Mutating a nanobody against an Alcaligenes phage tail assembly protein

Target, the Alcaligenes phage tail assembly protein: MKDETIQKQTPVTTQPGQVELDTPIKRGADVITHVQLRKPKSGELRGLNLANLANLDVSSLIKLIPRISQPALVEQEVANLDPADLTALGVEVATFLAPKKLQQDFQ

Starting nanobody and initial reference, numbered sequentially like the target: QVQLQESGGGLVEAGGSLRLSCLGSGLKYFELIMGWFRQAPGKEREFVASIWRNQRNINYADSVKGRFTISRDNAKNTVYLQMSSLKPEDTAVYYCAGRKILEEMVWGQGTQVTVSS

The two are predicted to dock like this:
């Protein structure tokens, strides 16, 4: 009778750039449970500092995530995320910014 | 300054298991990639396993696939290496390492693992 309480700790369906939110975003009757990020184009980084993004700067993430998320989030939604969810999204951003050579140091 | 400290090494019989831990400390502990390397006596340091902060990008050396599992607990700034089905050739000093995008590798001091016949 208690089996369902111990099985749901691991994200099952996440893809590169996808985050399953710990605290879903509510839009009226709709609920956003997953956010998909794509790799930003250089123009979408305008006004942002790459070093700040690589270090998970909150202000930079609040500006960038709306530009690259699906469903498209607005800044207020990003600013109101659970901090753990913002961190998870920031890690995907930093992953997109990592040069391929950096990955090769760990092979 | 980030510092990495390994623990959990020791002597174990072949076929046994050990769990290594690597604790990161410092105000800027946000390594994008963490990993384990090892160095046996008289040999060069070799890659063992790596895990990205997203916990999805994971790599293993061919020699340890299926026997070792890397994981990380980002809230505790800790990386683990669960070693199972240990063999004498796994005997080595195991080093934790971390890397940010814009900085050099950070290395731990190492922990000895000795697997006896």
């Amino acid at each position: 009778m208690k089996d369902e309480t111990i099985q749901k700790q691991t994200p099952v369906t996440t893809q590169p750039g996808q985050v399953e939110l710990d605290t879903p975003i509510k839009r009226g009757a709709d609920v956003i449970t997953h956010v998909q990020l794509r790799k930003p184009k250089s123009g979408e980084l305008r006004g942002l500092n790459l070093a700040n993004l690589a270090n998970l700067d909150v202000s930079s993430l609040i500006k960038l995530i709306p530009r690259i998320s699906q469903p498209a989030l607005v800044e207020q939604e990003v600013a109101n995320l659970d901090p753990a969810d913002l961190t998870a999204l920031g890690v995907e951003v930093a992953t997109f910014l990592a040069p391929k050579k950096l990955q090769q140091d760990f092979q | 300054q980030v510092q990495l400290q390994e623990s959990g090494g020791g002597l174990v019989e072949a076929g046994g298991s050990l769990r290594l831990s690597c604790l990161g400390s410092g105000l800027k502990y946000f390594e994008l990639i963490m990993g384990w390397f090892r160095q046996a006596p008289g040999k060069e340091r070799e890659f063992v396993a790596s895990i990205w902060r997203n916990q999805r990008n994971i790599n293993y050396a061919d020699s340890v696939k299926g026997r070792f599992t890397i994981s990380r607990d980002n809230a505790k700034n800790t990386v683990y290496l669960q070693m199972s089905s240990l063999k004498p050739e796994d005997t080595a000093v195991y080093y934790c390492a971390g890397r940010k995008i814009l900085e050099e590798m950070v290395w731990g001091q190492g922990t000895q693992v000795t697997v006896s016949s």

All structures and effects here come from comparing computed predictions, and none is measured.

1. Lys100Trp on the binder: predicted binding is flat against the reference. The CDR3 lysine only grazes target Leu102, whereas tryptophan packs against target Ala54 and Ala94 and hydrogen-bonds to the Ala54 backbone. Binder Ser50 and Trp52 also gain hydrogen bonds to target Gln103. The added contacts bring no clear benefit, and the reference stays.

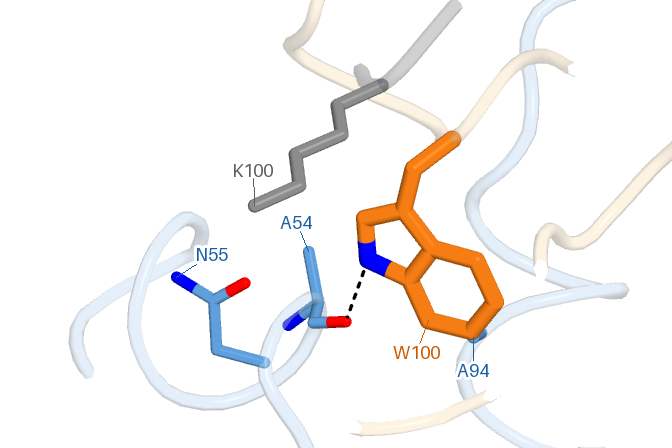
Lys100Trp near target Ala54, Asn55 and Ala94, with the old side chain gray, the new one orange and the target's residues blue. Here and below, any dashes link polar atoms that lie close in one sampled model; the text goes by what most predictions agree on, which may be fewer bonds.

2. Ser50Glu with Ile101Glu is predicted to bind far more loosely than the reference. Ser50, in CDR2, lies against target Phe106, and Ile101, in CDR3, occupies a hydrophobic patch of target Ala54, Ala94, Leu97, Ala98 and Leu102. With the glutamates, the binder cannot be placed reliably. Burying charge against nonpolar surfaces is a likely cause, though neither mutation can be blamed individually.

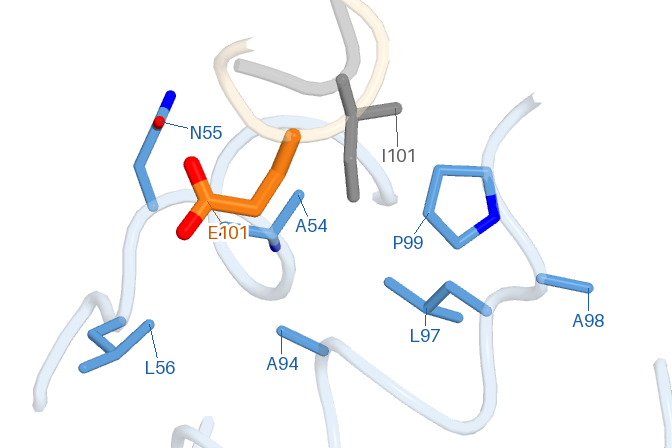
Ile101Glu near target Ala54, Ala94, Leu97 and Ala98.

3. By the model's reckoning, the Leu32Pro variant is a much weaker binder than the reference. The CDR1 leucine only brushes target Ala94, Thr95 and Ala98, yet proline leaves no dependable binding geometry. Proline restricts the backbone and removes its amide hydrogen, so it may distort the loop that presents neighboring Ile33 to the target.

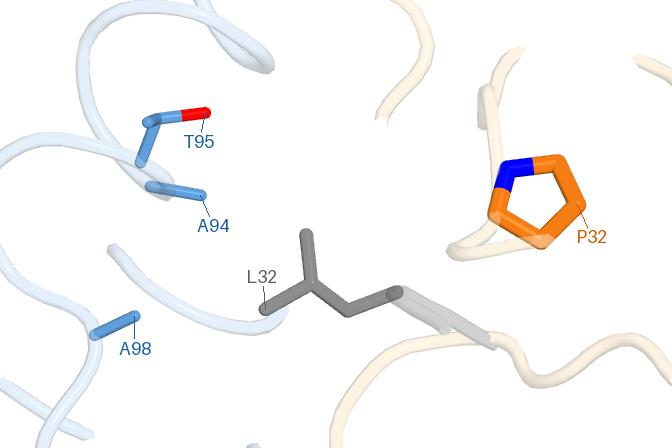
Leu32Pro near target Ala94, Thr95 and Ala98.

4. Arg53Met raises predicted binding over the reference. Both side chains pack from CDR2 against target Val91, but methionine does so without a charge, which plausibly suits this nonpolar spot. Binder Ser50, Trp52 and Asn59 gain hydrogen bonds to target Gln103, while Trp52 stops packing on that residue and binder Ile101 leaves target Ala94. This variant becomes the reference.

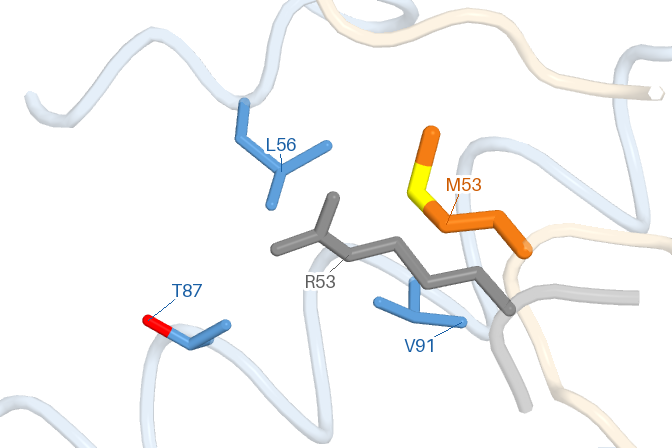
Arg53Met near target Leu56, Thr87 and Val91.

5. Met34Leu is probably indistinguishable from the reference in predicted binding. Either side chain at this CDR1 position makes only marginal contact with target Phe106. Position 34 usually points into a nanobody's core, where one hydrophobic residue can often replace another. Met34 stays.

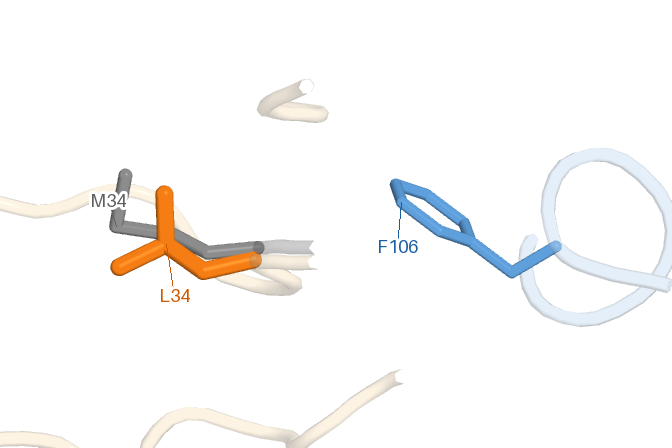
Met34Leu near target Phe106.

6. The model rates Gly35Ser a far weaker binder than the reference. Glycine, at the end of CDR1, scarcely meets target Phe106, while serine presses against it. Binder Ser50, Trp52 and Asn59 all lose their hydrogen bonds to target Gln103, though Trp52 now packs on it. Glycine probably leaves room for the Phe106 ring, so even a small side chain may push the target out of position.

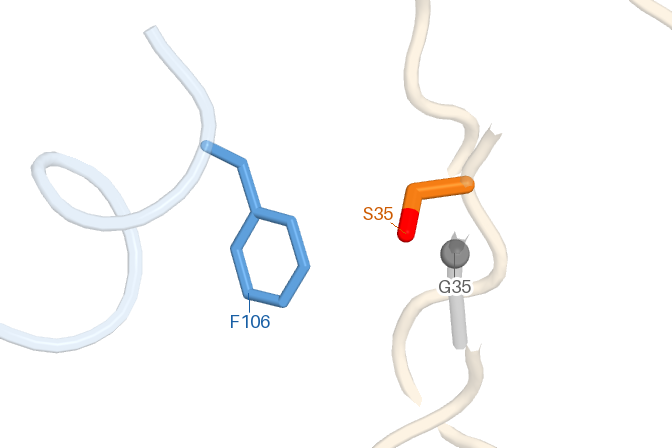
Gly35Ser near target Phe106.

7. With Met105Arg, predicted binding goes up against the reference. The CDR3 methionine packs on target Asp105 and Phe106. Arginine keeps the Phe106 packing and adds a hydrogen bond to that residue's backbone, apparently using both its long stem and its polar tip. Binder Phe37 gains contact with target Gln107, and binder Asn59 packs on target Gln103. Although binder Arg99 loses its salt bridge to target Asp105, this is the new reference.

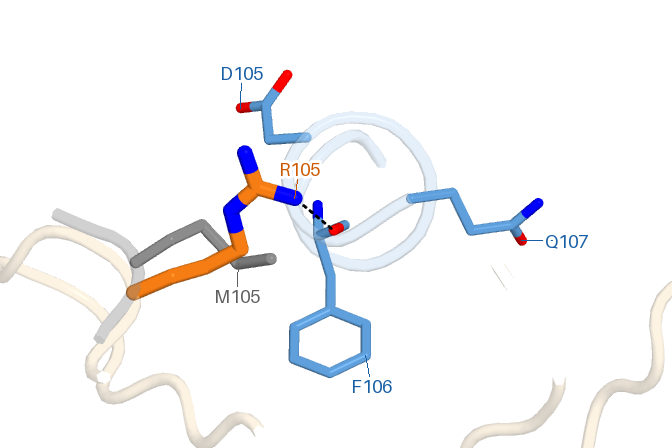
Met105Arg near target Asp105, Phe106 and Gln107.

8. Tyr29Phe is predicted to bind more loosely than the reference. The CDR1 tyrosine rests on target Asn55 and Leu56 and hydrogen-bonds to the Leu56 backbone. Phenylalanine keeps no lasting contact, suggesting that the hydroxyl holds the ring in place. Farther away, binder Arg105 shifts its hydrogen bond from the backbone of target Phe106 to that of Asp105, and the Arg99 salt bridge returns. Tyr29 is kept.

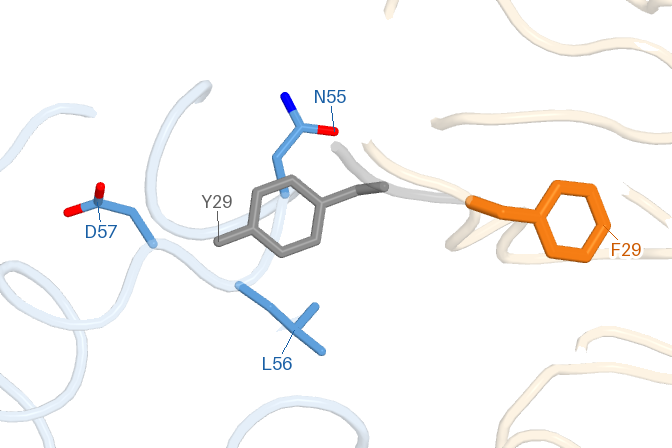
Tyr29Phe near target Asn55, Leu56 and Asp57.

9. By the model's reckoning, Arg105Thr makes a much weaker binder than the reference. Threonine hardly reaches target Phe106 and seems too short to supply arginine's packing or backbone hydrogen bond. Binder Ser50 picks up a bond to that backbone, but both it and Trp52 lose their bonds to target Gln103, and binder Phe37 leaves target Gln107. Arg105 stays.

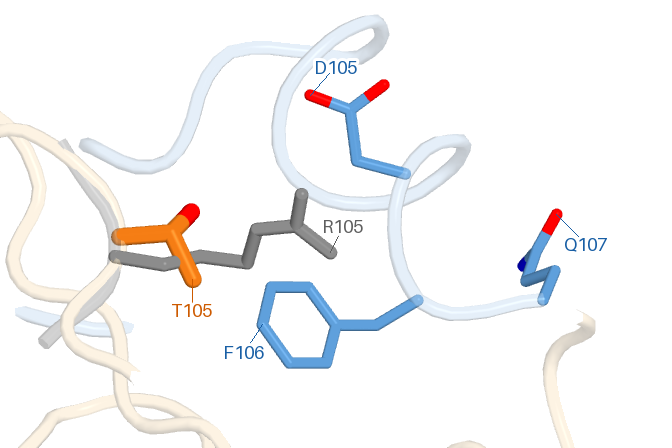
Arg105Thr near target Asp105, Phe106 and Gln107.

10. Leu102Phe on the binder: predicted binding is up against the reference. This CDR3 leucine has no consistent contact in the reference, while phenylalanine lies against target Leu50, Ala51 and Ala54. Small alanine side chains leave an open, nonpolar helix face that a broad ring can cover. With no other contact changes evident, that packing is the likely source of the gain, and Phe102 is carried forward.

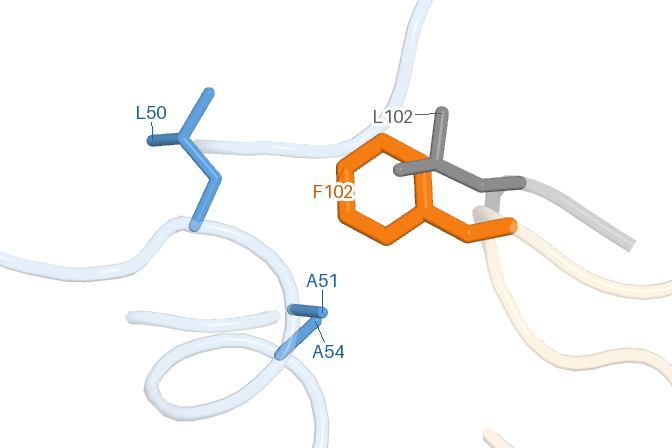
Leu102Phe near target Leu50, Ala51 and Ala54.

11. Trp52Thr with Gln55Met is expected to be a looser binder than the reference. In CDR2, tryptophan covers target Thr95 and Ala98 and hydrogen-bonds to target Gln103, whereas threonine only skims Gln103. Met55 reaches target Gln9, where glutamine had no stable partner, but binder Ser50 and Asn59 lose their Gln103 bonds. Removing the large ring is a plausible cause, although the pair does not isolate it. Neither mutation is kept.

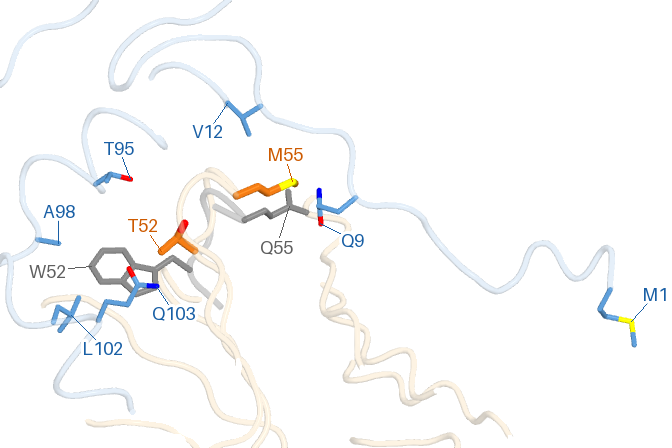
Trp52Thr and Gln55Met, with target Gln9, Thr95, Ala98 and Gln103.

12. In the model, Asn54His binds about as well as the reference. The CDR2 asparagine sits at the fringe of target Val91, Glu92 and Thr95, and histidine settles against Thr95. This position seems to tolerate either polar side chain, and Asn54 remains.

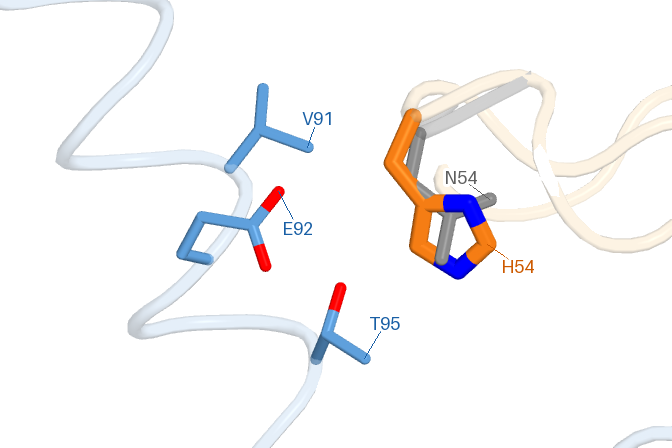
Asn54His near target Val91, Glu92 and Thr95.

13. Arg105Lys lowers predicted binding relative to the reference. Lysine keeps the charge and packs on target Asp105 and Phe106, but bonds to the backbone of Asp105 instead of Phe106. Binder Arg99 regains its salt bridge, while binder Phe37 and Asn59 lose packing on target Gln107 and Gln103, respectively. Arginine's reach and flat, hydrogen-bonding tip seem to matter beyond its charge, and it is retained.

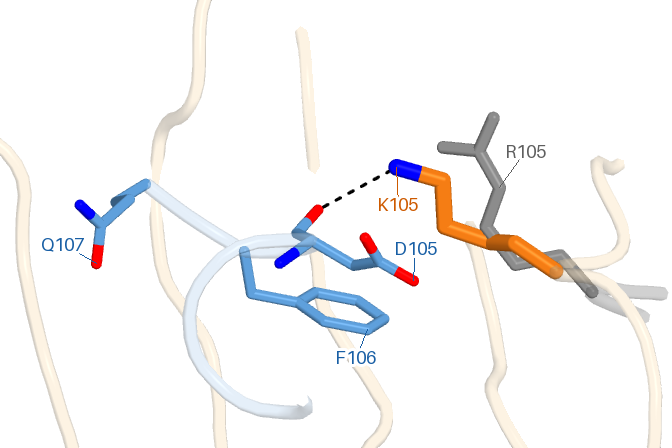
Arg105Lys near target Asp105, Phe106 and Gln107.

14. Gly98Ala is expected to bind about as tightly as the reference. Both residues, at the base of CDR3, make only slight contact with target Phe106. There appears to be room for a methyl group but nothing to gain from it, so Gly98 stays.

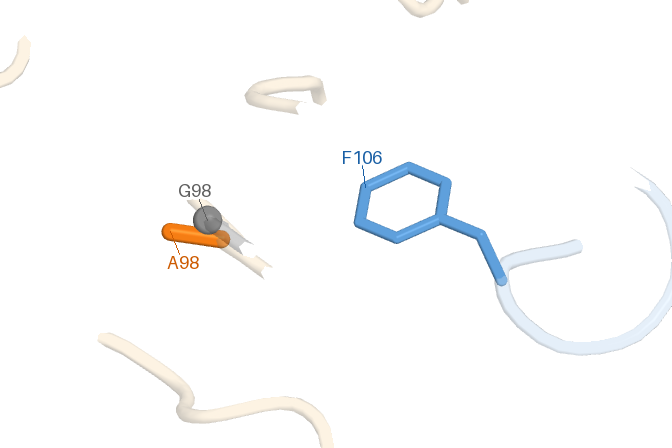
Gly98Ala near target Phe106.

15. The model judges Ile33Gln a much weaker binder than the reference. The CDR1 isoleucine packs between target Leu102 and Phe106. Glutamine keeps Phe106 but trades Leu102 for packing and a backbone hydrogen bond at target Gln103. Binder Phe47 loses target Phe106, and binder Ser50 and Trp52 lose their Gln103 bonds. A polar amide seems a poor substitute in this hydrophobic cluster, even when it finds a partner.

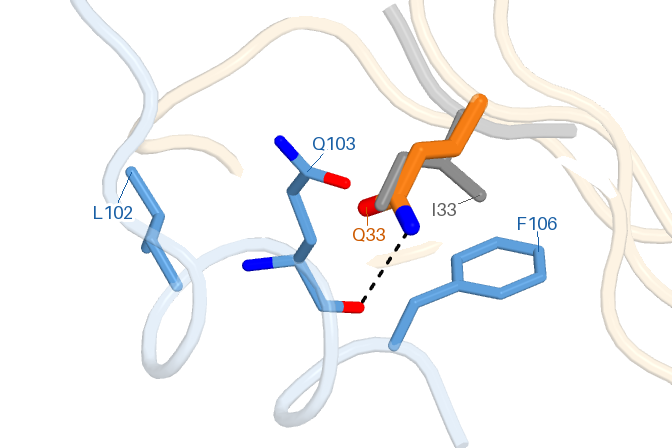
Ile33Gln near target Leu102, Gln103 and Phe106.

16. Gly35Arg sends predicted binding far below the reference. Where glycine sat lightly beside target Phe106, arginine packs on target Asp105 and hydrogen-bonds to the backbone of target Leu102. Binder Ile33 loses Phe106, binder Phe47 loses target Gln107, and binder Ser50 loses its bond to target Gln103. As with serine, the added side chain probably takes space that Phe106 needs.

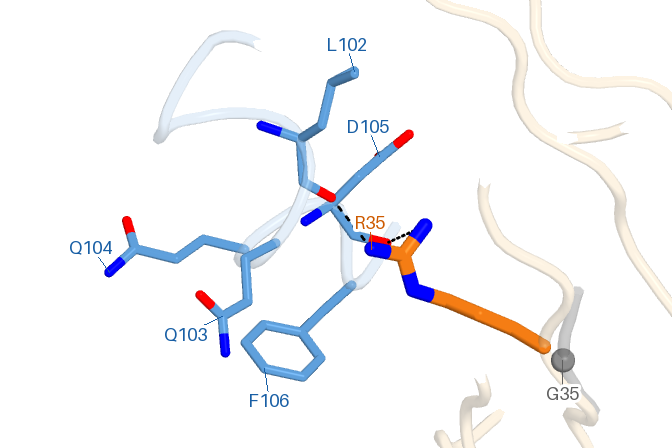
Gly35Arg near target Leu102, Asp105 and Phe106.

17. Leu32Phe with Lys100Arg is predicted to bind more tightly than the reference. Phenylalanine turns leucine's glancing contacts with target Ala94, Thr95, Ala98 and Leu102 into firm packing. Arg100, like the lysine, only brushes target Asn55. Binder Met53 also gains target Leu56, and binder Ile101 gains target Ala54 and Ala94. The contacts point to the ring filling out a largely nonpolar surface, but the two mutations are not tested separately. Both enter the reference.

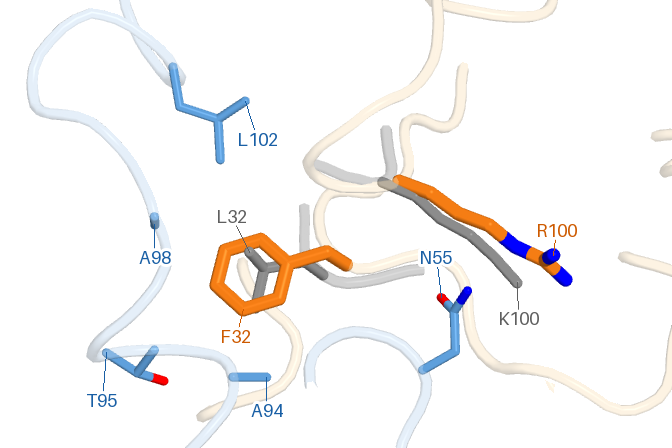
Leu32Phe and Lys100Arg, with target Asn55, Ala94, Thr95, Ala98 and Leu102.

18. By the model's reckoning, Arg56Tyr with Ala97Leu is a far weaker binder than the reference. In CDR2, tyrosine gives up arginine's salt bridge to target Glu92 for faint contact with target Thr10 and Pro11. In CDR3, leucine extends alanine's packing on target Phe106 to Asp105. Binder Arg99 and Arg105 form salt bridges to target Asp105, but binder Phe32, Phe37 and Trp52 each lose some packing. The lost Glu92 pairing, crowding near Phe106, or both could be responsible, and the reference stands.

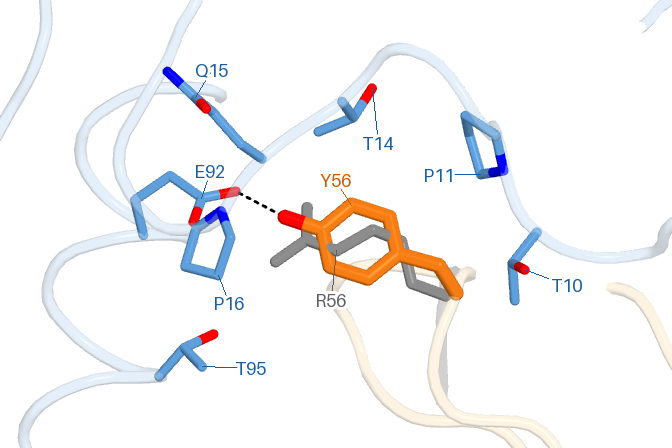
Arg56Tyr near target Thr10, Pro11, Glu92 and Thr95.

The best design is variant 17, carrying Leu32Phe, Arg53Met, Lys100Arg, Leu102Phe and Met105Arg. It has a confidently modelled interface and is predicted to bind far better than the starting nanobody.

Final sequence: QVQLQESGGGLVEAGGSLRLSCLGSGLKYFEFIMGWFRQAPGKEREFVASIWMNQRNINYADSVKGRFTISRDNAKNTVYLQMSSLKPEDTAVYYCAGRRIFEERVWGQGTQVTVSS

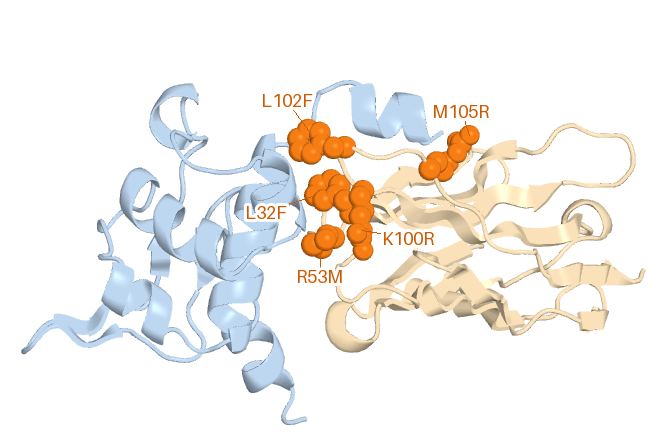
The whole final complex, with the target pale blue, the binder pale orange and the side chains that differ from the start as orange spheres.

The predictions favor a binder that encloses target Phe106 without crowding it. Binder Ile33, Phe37, Phe47, Ser50, Ala97 and Arg99 line that site, and Gly35 appears to leave the necessary room. At binder position 105, arginine does best among the residues tried, both packing on Phe106 and bonding to its backbone.

Along the target's helices, the model favors hydrophobic and aromatic side chains. Binder Phe102 covers target Leu50, Ala51 and Ala54, binder Met53 meets target Leu56 and Val91, and binder Phe32, Trp52 and Ile101 cover the surface from target Ala94 to Ala98. The favored polar features are the hydroxyl of binder Tyr29, the hydrogen bonds from binder Ser50, Trp52 and Asn59 to target Gln103, and possibly the salt bridge from binder Arg56 to target Glu92.

The predictions argue against proline at binder position 32, glutamine at 33, a side chain at 35, threonine or lysine at 105, and glutamates at 50 and 101 together. They also give little reason to pursue a salt bridge to target Asp105, which recurs in variants predicted to be weaker. New contacts tend to help when they leave the fit around target Phe106 and Gln103 intact.